# A minibinder against a cyanobacterial DUF6985 protein

A glutamate in an acidic loop, met by a cluster of binder arginines, marks this site on the target, a DUF6985 domain-containing protein from Cyanophyceae. All structures and outcomes here are predictions, with no experiment behind them.

Target sequence: MTLHDSDFGPMHFDGSHWRLERRVRFNGVDIPVQIEPEDADTRTLSSVQREAVQLALTLPPDVLVLAAPAVVQNYEVYRDLIGDEAMPLLSASIDVWQAVQPSYIEVPPHGEITTPTFLLFAECDWDVEHGLVVRFRNGHADASSQQGELGLEG

Starting minibinder, 89 residues: SRILLLAGLRRALLRAIKRAKARGEDVSDLQRAYTAVNRRLRGSEAFREFRRRDPRRADRIVSGLAEVFGQYSPAELVRAAYALLRALQ

A model of the two together, with the target as the first chain:
């Protein structure tokens, strides 16, 4: 269940995802990148998926600054519900990353995306059950939500 | 197990906060209970392993417990949360 990709190197299939052997550093953590194939028989990445993987592997040095506003939107939803004492107003948007622990990056199946899209899956301090997902389209973070609630288009 | 009951209470507490805020009611006791419950679950390796092993089954079990606790009043939810937190100490 190992494929060597000319651009991305070794990948391992675990029964549901192709996982790259190389890792990406995000918020101080080295995390894997995985790709969900269209179906279990798919052995290739589509062009849109390949572009998404390339973007995930070449994150700019200031990605945390650039992505922080999307994560803060979710933080603020919870702050409204849970209150200021447990979730203080952030001094700067970048500070939200202190409460976020990245787990992995996932590229969705070809049929679910029309633009290069990857998702950052993470744990977060304010929702231990559902965690956090951050959507990146064309390399730019534009939404975050709880896992399973984030739309891929819109 | 008691950790799964606590997870169900977490969901019920969040739902109770949403309902109380919509009615303009005081949510401070519910919010404190939610925060304490969420912190305890965050520190639980047993809970993390349960979620990883079979996420869909975990969701079904926790959802069923949350429905049971959804019949509790806000005061009952707060009391149940702290009773379970003490039992897990």
């Amino acid at each position: 269940m190992t494929l060597h990709d000319s651009d991305f190197g070794p990948m391992h299939f675990d029964g549901s995802h192709w996982r790259l052997e190389r890792r990406v550093r995000f918020n101080g953590v080295d995390i894997p990148v995985q790709i969900e194939p269209e179906d279990a028989d798919t052995r290739t990445l589509s062009s849109v998926q390949r572009e998404a993987v390339q973007l995930a592997l070449t994150l700019p040095p200031d990605v945390l600054v650039l992505a922080a506003p999307a994560v803060v939107q979710n933080y603020e939803v919870y702050r409204d519900l849970i209150g200021d004492e447990a979730m203080p107003l952030l001094s700067a948007s970048i500070d939200v990353w202190q409460a976020v622990q990245p787990s992995y990056i996932e590229v969705p199946p070809h049929g679910e995306i029309t633009t290069p899209t990857f998702l950052l899956f993470a744990e977060c301090d304010w929702d231990v059950e559902h965690g956090l997902v951050v959507r990146f389209r064309n390399g730019h973070a534009d939404a975050s939500s709880q896992q399973g609630e984030l739309g891929l288009e819109g | 197990s008691r950790i799964l009951l606590l997870a169900g209470l977490r969901r019920a507490l969040l739902r109770a906060i949403k309902r109380a805020k919509a009615r303009g009611e005081d949510v401070s006791d519910l919010q404190r209970a939610y925060t304490a419950v969420n912190r305890r679950l965050r520190g639980s390796e047993a809970f993390r392993e349960f979620r990883r092993r079979d996420p869909r089954r975990a969701d079904r079990i926790v959802s069923g417990l949350a429905e049971v606790f959804g019949q509790y009043s806000p005061a009952e939810l707060v009391r149940a949360a702290y009773a379970l937190l003490r039992a897990l100490q």

That glutamate, target Glu129, lies in a loop with Asp125, Trp126, Asp127 and Val128, just past Glu123 on a strand. The other part of the site is the end of a target helix bearing Asp80, Leu81 and Ile82. Binder helices 1 and 2 span both parts, while helix 3 meets the loop. Each step mutates the template, meaning the best design so far, and is compared with it.

## The acidic loop

Step 1 makes R11H in helix 1, and the predicted complex appears about as stable as the template's. Binder Arg11 forms a salt bridge with target Glu129, whereas His11 hydrogen-bonds to it and rests against it. One polar contact seems to stand in for the other, and the template is unchanged.

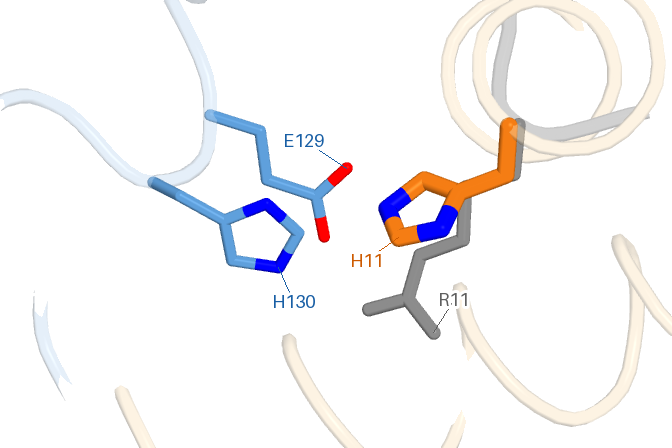
R11H beside target Glu129 and His130, with the old side chain in gray, the new one in orange and target residues in blue. Only one of the repeated predictions is pictured each time, with dashes for its possible hydrogen bonds; the text follows the consensus of the predictions, so the two can differ.

Step 2 makes Y34H/N38Q in helix 2, and this variant is predicted to be a stronger binder than the template. Binder His34 still lies against target Ile82 but lacks the tyrosine's hydrogen bond to the Trp126 backbone. Binder Gln38 keeps the asparagine's bond to the backbone of target Asp125, extends to the backbones of Trp126 and Val128, and adds packing against Trp126. The longer amide may suit the loop better, though neither mutation is tested alone. Both are carried forward.

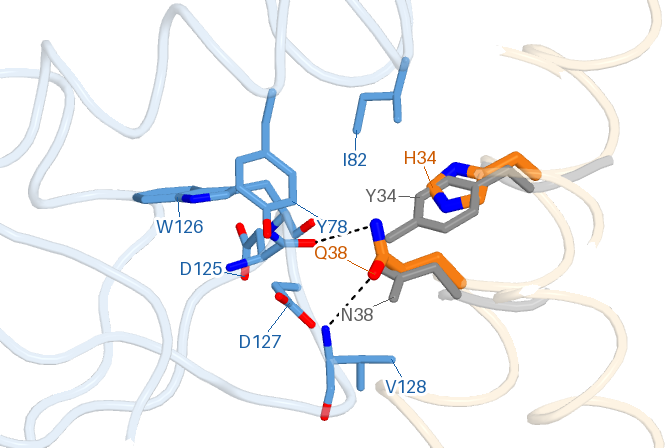
Y34H/N38Q with target Ile82, Asp125, Trp126 and Val128.

Step 3 makes F47W/R51Y in helix 3, and computationally the variant binds far less favorably than the template. Beforehand, binder Phe47 leans on target Val128, while binder Arg51 pairs with target Glu123 and hydrogen-bonds to the backbone of Val128 and Glu129. The variant cannot be placed reliably, so its contacts are unknown and this step cannot apportion the blame. The pair is dropped.

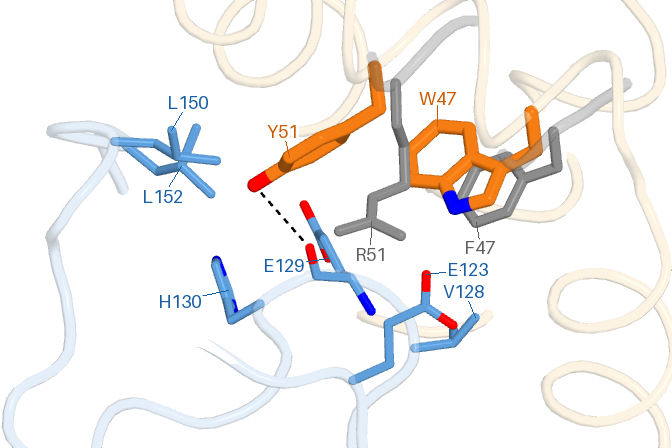
F47W/R51Y near target Glu123, Val128 and Glu129.

## The end of the target helix

Step 4 makes K21E/Q31M, and the predicted affinity moves sharply downward. In the template, binder Lys21 on helix 1 and Gln31 on helix 2 hydrogen-bond to the backbone of target Asp80 and Leu81, respectively. The variant has no trustworthy binding geometry. Neither new side chain can donate such a bond, and the glutamate would approach an acidic residue, so either mutation could contribute. Neither is kept.

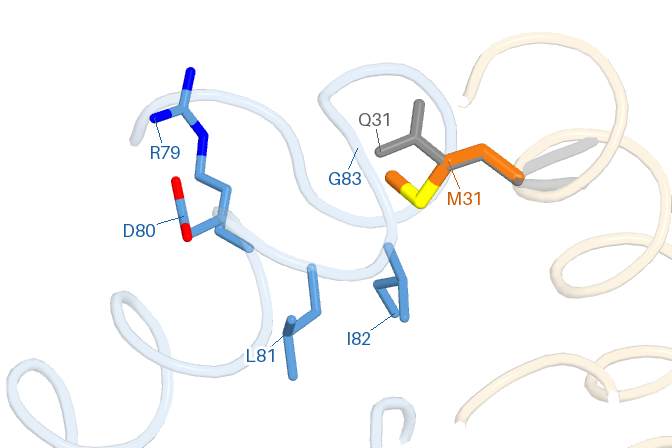
Q31M near target Asp80, Leu81 and Ile82, with the variant laid onto the earlier design's pose.

Step 5 makes Q31R, and the modelled complex appears more stable than the template's. Binder Arg31 retains the glutamine's contacts with target Leu81 and Ile82, adds hydrogen bonds to the backbone of Asp80 and Ile82, and lies against Gly83. The last turn of a helix exposes carbonyl oxygens, which a long, positive side chain is well suited to cap. That plausibly explains the gain in this background, and Arg31 joins the template.

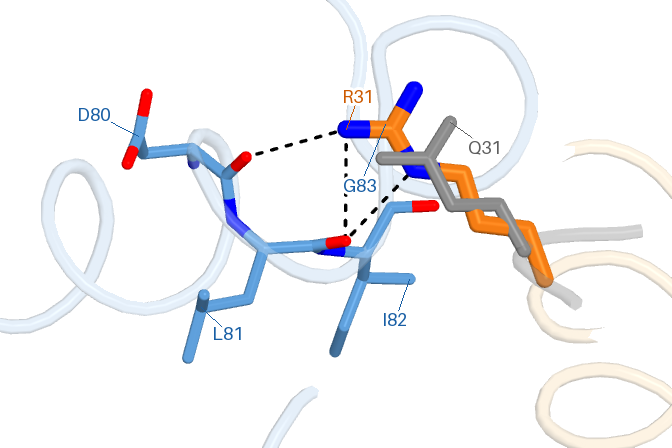
Q31R with target Asp80, Leu81, Ile82 and Gly83.

## The rim and the contacts around Glu129

Step 6 makes R15E in helix 1, and versus the template the variant is expected to be the stronger binder. Binder Arg15 only grazes target Glu153, and Glu15 has no lasting contact with the target. Elsewhere, binder Arg42 loses its salt bridge to target Asp125. The contacts do not explain this improvement, but R15E is carried forward.

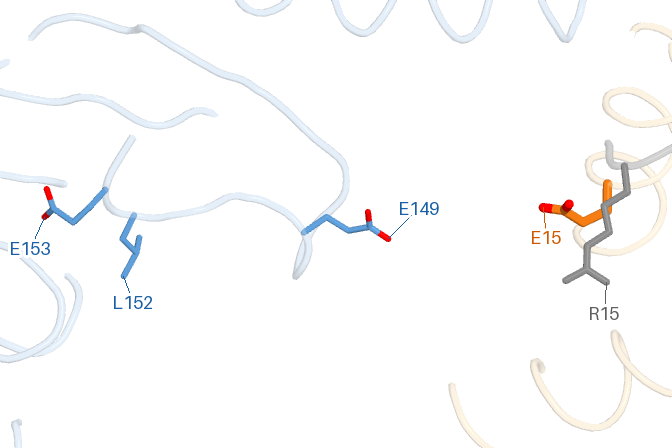
R15E near target Glu149, Leu152 and Glu153.

Step 7 makes R10M/L41V, and the computed binding is unfavorable compared with the template. On helix 1, binder Arg10 forms salt bridges with target Asp127 and Glu129, whereas Met10 offers only nonpolar contact with Val128. On helix 2, binder Val41 touches target Val128 as the leucine does, but binder Gln38 loses its hydrogen bond to that residue and Phe47 its packing. Lost charge pairing is a likely cause, although the shorter valine may share the blame. The template stands.

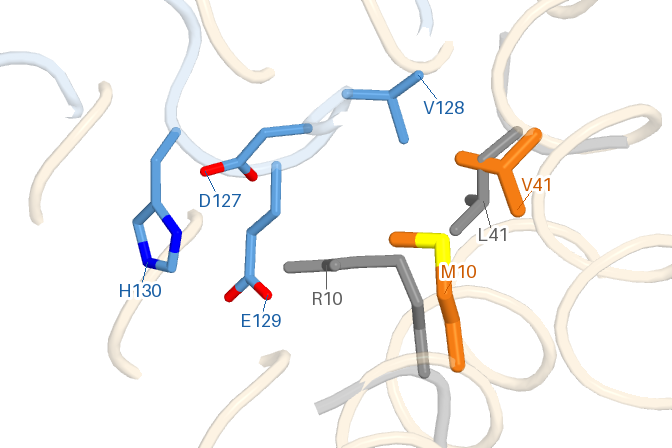
R10M/L41V with target Asp127, Val128 and Glu129.

Step 8 makes R11H on the current template, and the predicted complex appears more stable. As in step 1, binder His11 replaces a salt bridge to target Glu129 with a hydrogen bond. This time binder Arg42 also regains its salt bridge to target Asp125, while binder Phe47 slips off target Glu129. Since the same swap is neutral earlier, its benefit probably depends on the intervening mutations. His11 enters the template.

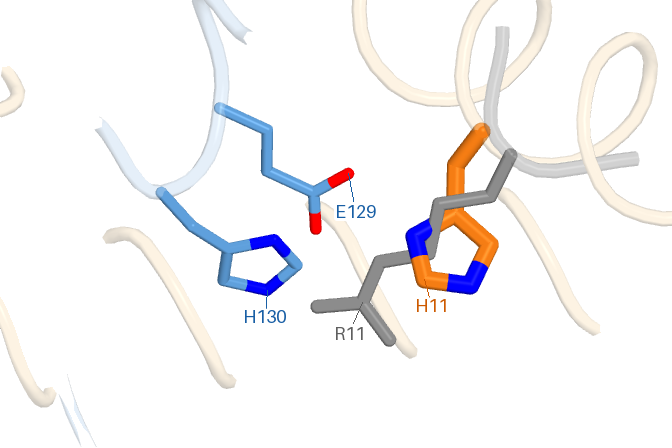
R11H next to target Glu129 and His130.

Step 9 makes R51Y alone, and the variant is predicted to be a much weaker binder than the template. Binder Tyr51 rests against target Glu129, without the arginine's salt bridge to Glu123 or its bonds to the backbone of Val128 and Glu129. Binder Asp59 gains a hydrogen bond to target His130, but binder Arg31 and Gln38 lose theirs to target Ile82 and Trp126, respectively. An aromatic ring seems a poor substitute for this polar network, and R51Y could by itself account for step 3. Arg51 stays.

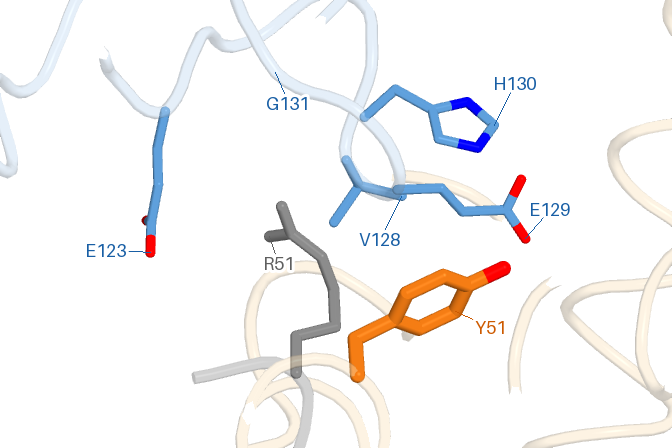
R51Y among target Glu123, Val128, Glu129 and His130.

## The backbone around Asp80

Step 10 makes R31W, and computationally the variant binds far less favorably than the template. Binder Arg31 hydrogen-bonds along the target backbone from Asp80 to Ile82, while the tryptophan variant yields no dependable placement. A bulky, rigid, neutral ring presumably cannot reach those carbonyls as a flexible polar side chain does. The mutation is discarded.

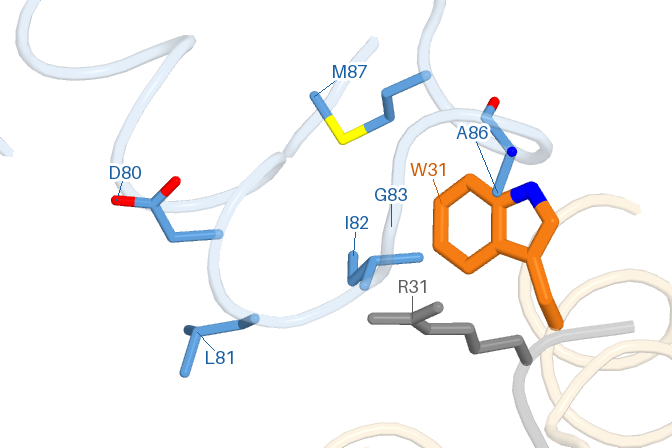
R31W near target Asp80 through Gly83, with Ala86 and Met87.

Step 11 makes K21E alone, and the predicted affinity falls steeply. Binder Lys21 lies against target Asp80 and Leu81, holding Asp80 by both a salt bridge and a backbone hydrogen bond. No reliable complex emerges with the glutamate, which would likely turn that attraction into repulsion. K21E is thus enough to explain step 4, leaving the effect of Q31M unknown. Lys21 stays.

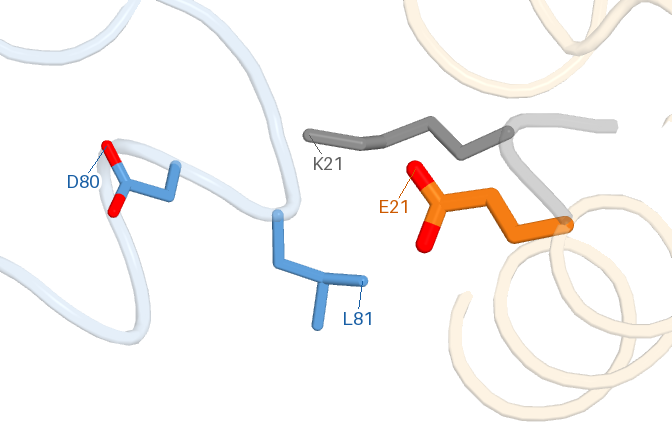
K21E beside target Asp80 and Leu81.

## The surfaces around Val128 and Leu81

Step 12 makes F47W/D59R, and the modelled complex appears more stable than the template's. Binder Trp47 covers target Val128 as the phenylalanine does, extends onto Glu129, and hydrogen-bonds to the Val128 backbone, which its indole NH makes possible. On helix 4, binder Asp59 only brushes target Glu129 and His130, and Arg59 has no persistent contact, though removing a negative charge near the acidic loop may help. The credit cannot be divided, and both mutations are carried forward.

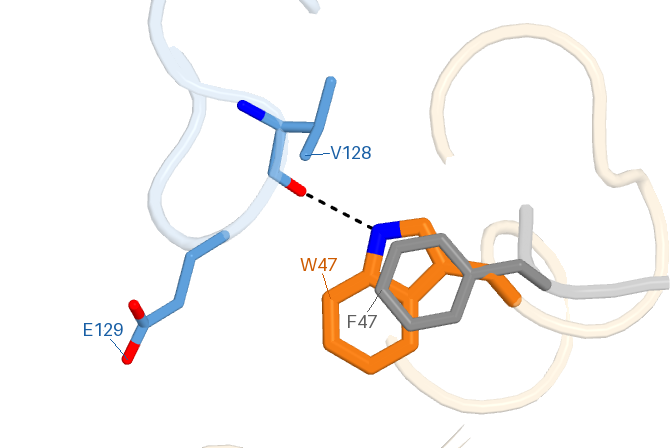
F47W with target Val128 and Glu129.

Step 13 makes I17R/R31F, and versus the template the variant is expected to be by far the weaker binder. In the template, binder Ile17 on helix 1 sits against target Leu81, and binder Arg31 caps the target helix. The variant's placement is too uncertain to give contacts. It puts a charge at a hydrophobic contact and, as in step 10, an aromatic ring at position 31, and either could be harmful. Neither is kept.

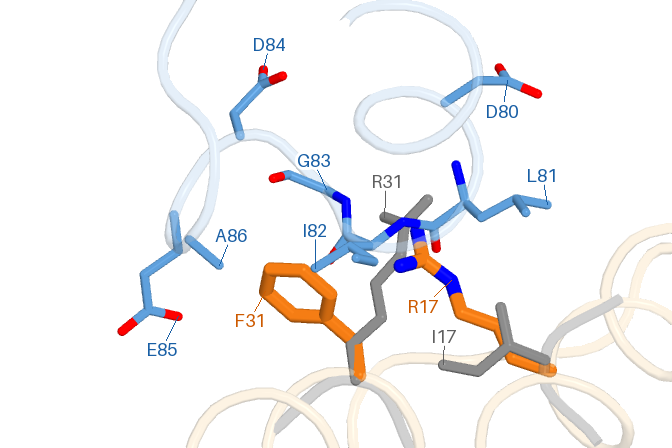
I17R/R31F near target Asp80 through Ala86, with the variant laid onto the earlier design's pose.

Step 14 makes the reversion R31Q, and computationally the variant binds comparably to the template. Binder Gln31 bonds to the backbone of target Leu81 and touches Ile82, without the arginine's further contacts, and binder Lys21 loses its salt bridge to target Asp80. These losses do not explain the tie. The advantage of arginine in step 5 may matter less once other positions have changed. The template retains Arg31.

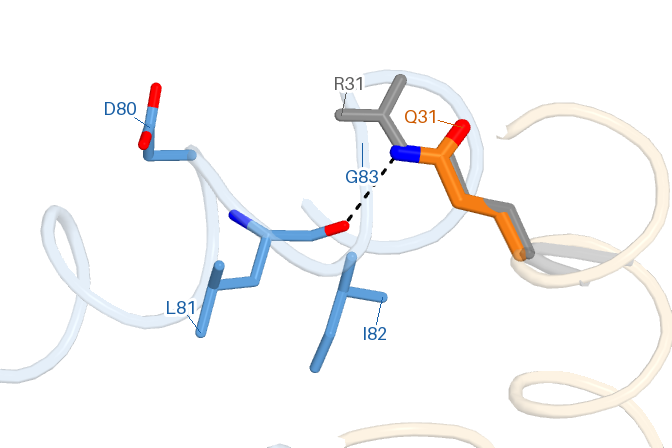
R31Q with target Asp80, Leu81, Ile82 and Gly83.

Step 15 makes I17M/R42L, and the predicted affinity moves downward. Binder Met17 keeps the isoleucine's contact with target Leu81. On helix 2, binder Leu42 still meets target Asp125 and Val128, but lacks the arginine's salt bridge and backbone hydrogen bond to Asp125. Binder Lys21 also loses its packing, and Gln38 its bond to target Trp126. The missing polar contacts are a plausible cause, though neither mutation is isolated. The pair is dropped.

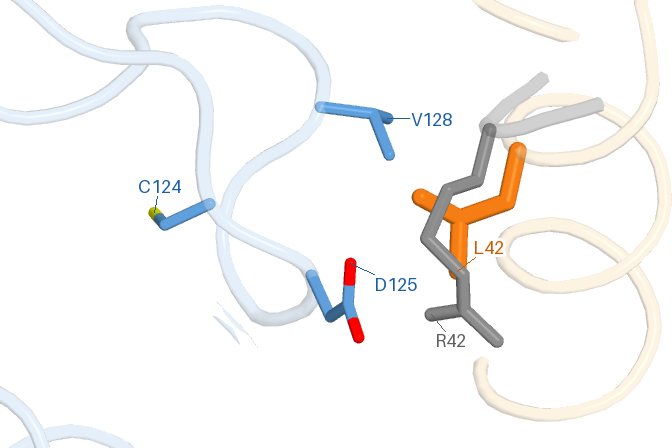
R42L beside target Cys124, Asp125 and Val128.

Step 16 makes I17M/K18L in helix 1, and the modelled complex appears far less stable than the template's. Binder Ile17 and Lys18 both lie against target Leu81, and the variant finds no convincing position on the target. Both replacements are hydrophobic and might seem to suit a leucine, so the contacts leave the large loss unexplained. The template is unchanged.

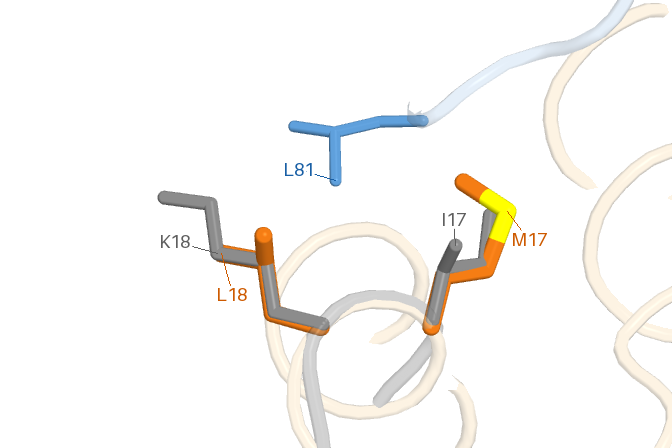
I17M/K18L around target Leu81, with the variant laid onto the earlier design's pose.

## The whole interface

The best design overall comes from step 12. It carries R11H/R15E/Q31R/Y34H/N38Q/F47W/D59R, has a confidently modelled interface, and is predicted to bind far better than the starting design.

Final sequence: SRILLLAGLRHALLEAIKRAKARGEDVSDLRRAHTAVQRRLRGSEAWREFRRRDPRRARRIVSGLAEVFGQYSPAELVRAAYALLRALQ

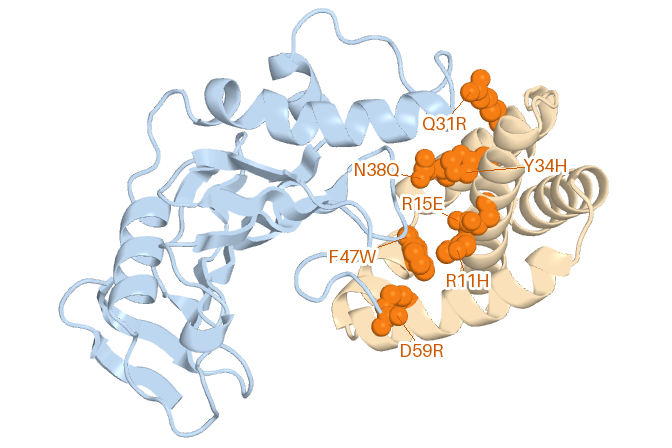
The final complex, with the target in pale blue, the binder in pale orange and side chains that differ from the start as orange spheres.

At the acidic loop, the predictions favor positive charges and hydrogen-bond donors that reach both carboxylates and backbone. Binder Arg51, facing target Glu123, has the clearest support, while the case for binder Arg10 and Arg42 rests on paired mutations. At binder position 11, histidine serves target Glu129 as well as arginine or better. Binder Gln38 and Trp47 combine backbone hydrogen bonds with packing around target Val128, though each arrives with a partner mutation.

At the target helix, the predictions favor lysine at binder position 21 and a flexible donor, arginine or glutamine, at 31. Binder Leu14, Ile17 and Lys18 cover target Leu81, and no tested variant that alters this patch improves on it. The changes most clearly disfavored are glutamate at 21, tryptophan at 31 and tyrosine at 51. More broadly, the predictions argue against trading a charged, hydrogen-bonding contact for nonpolar packing alone.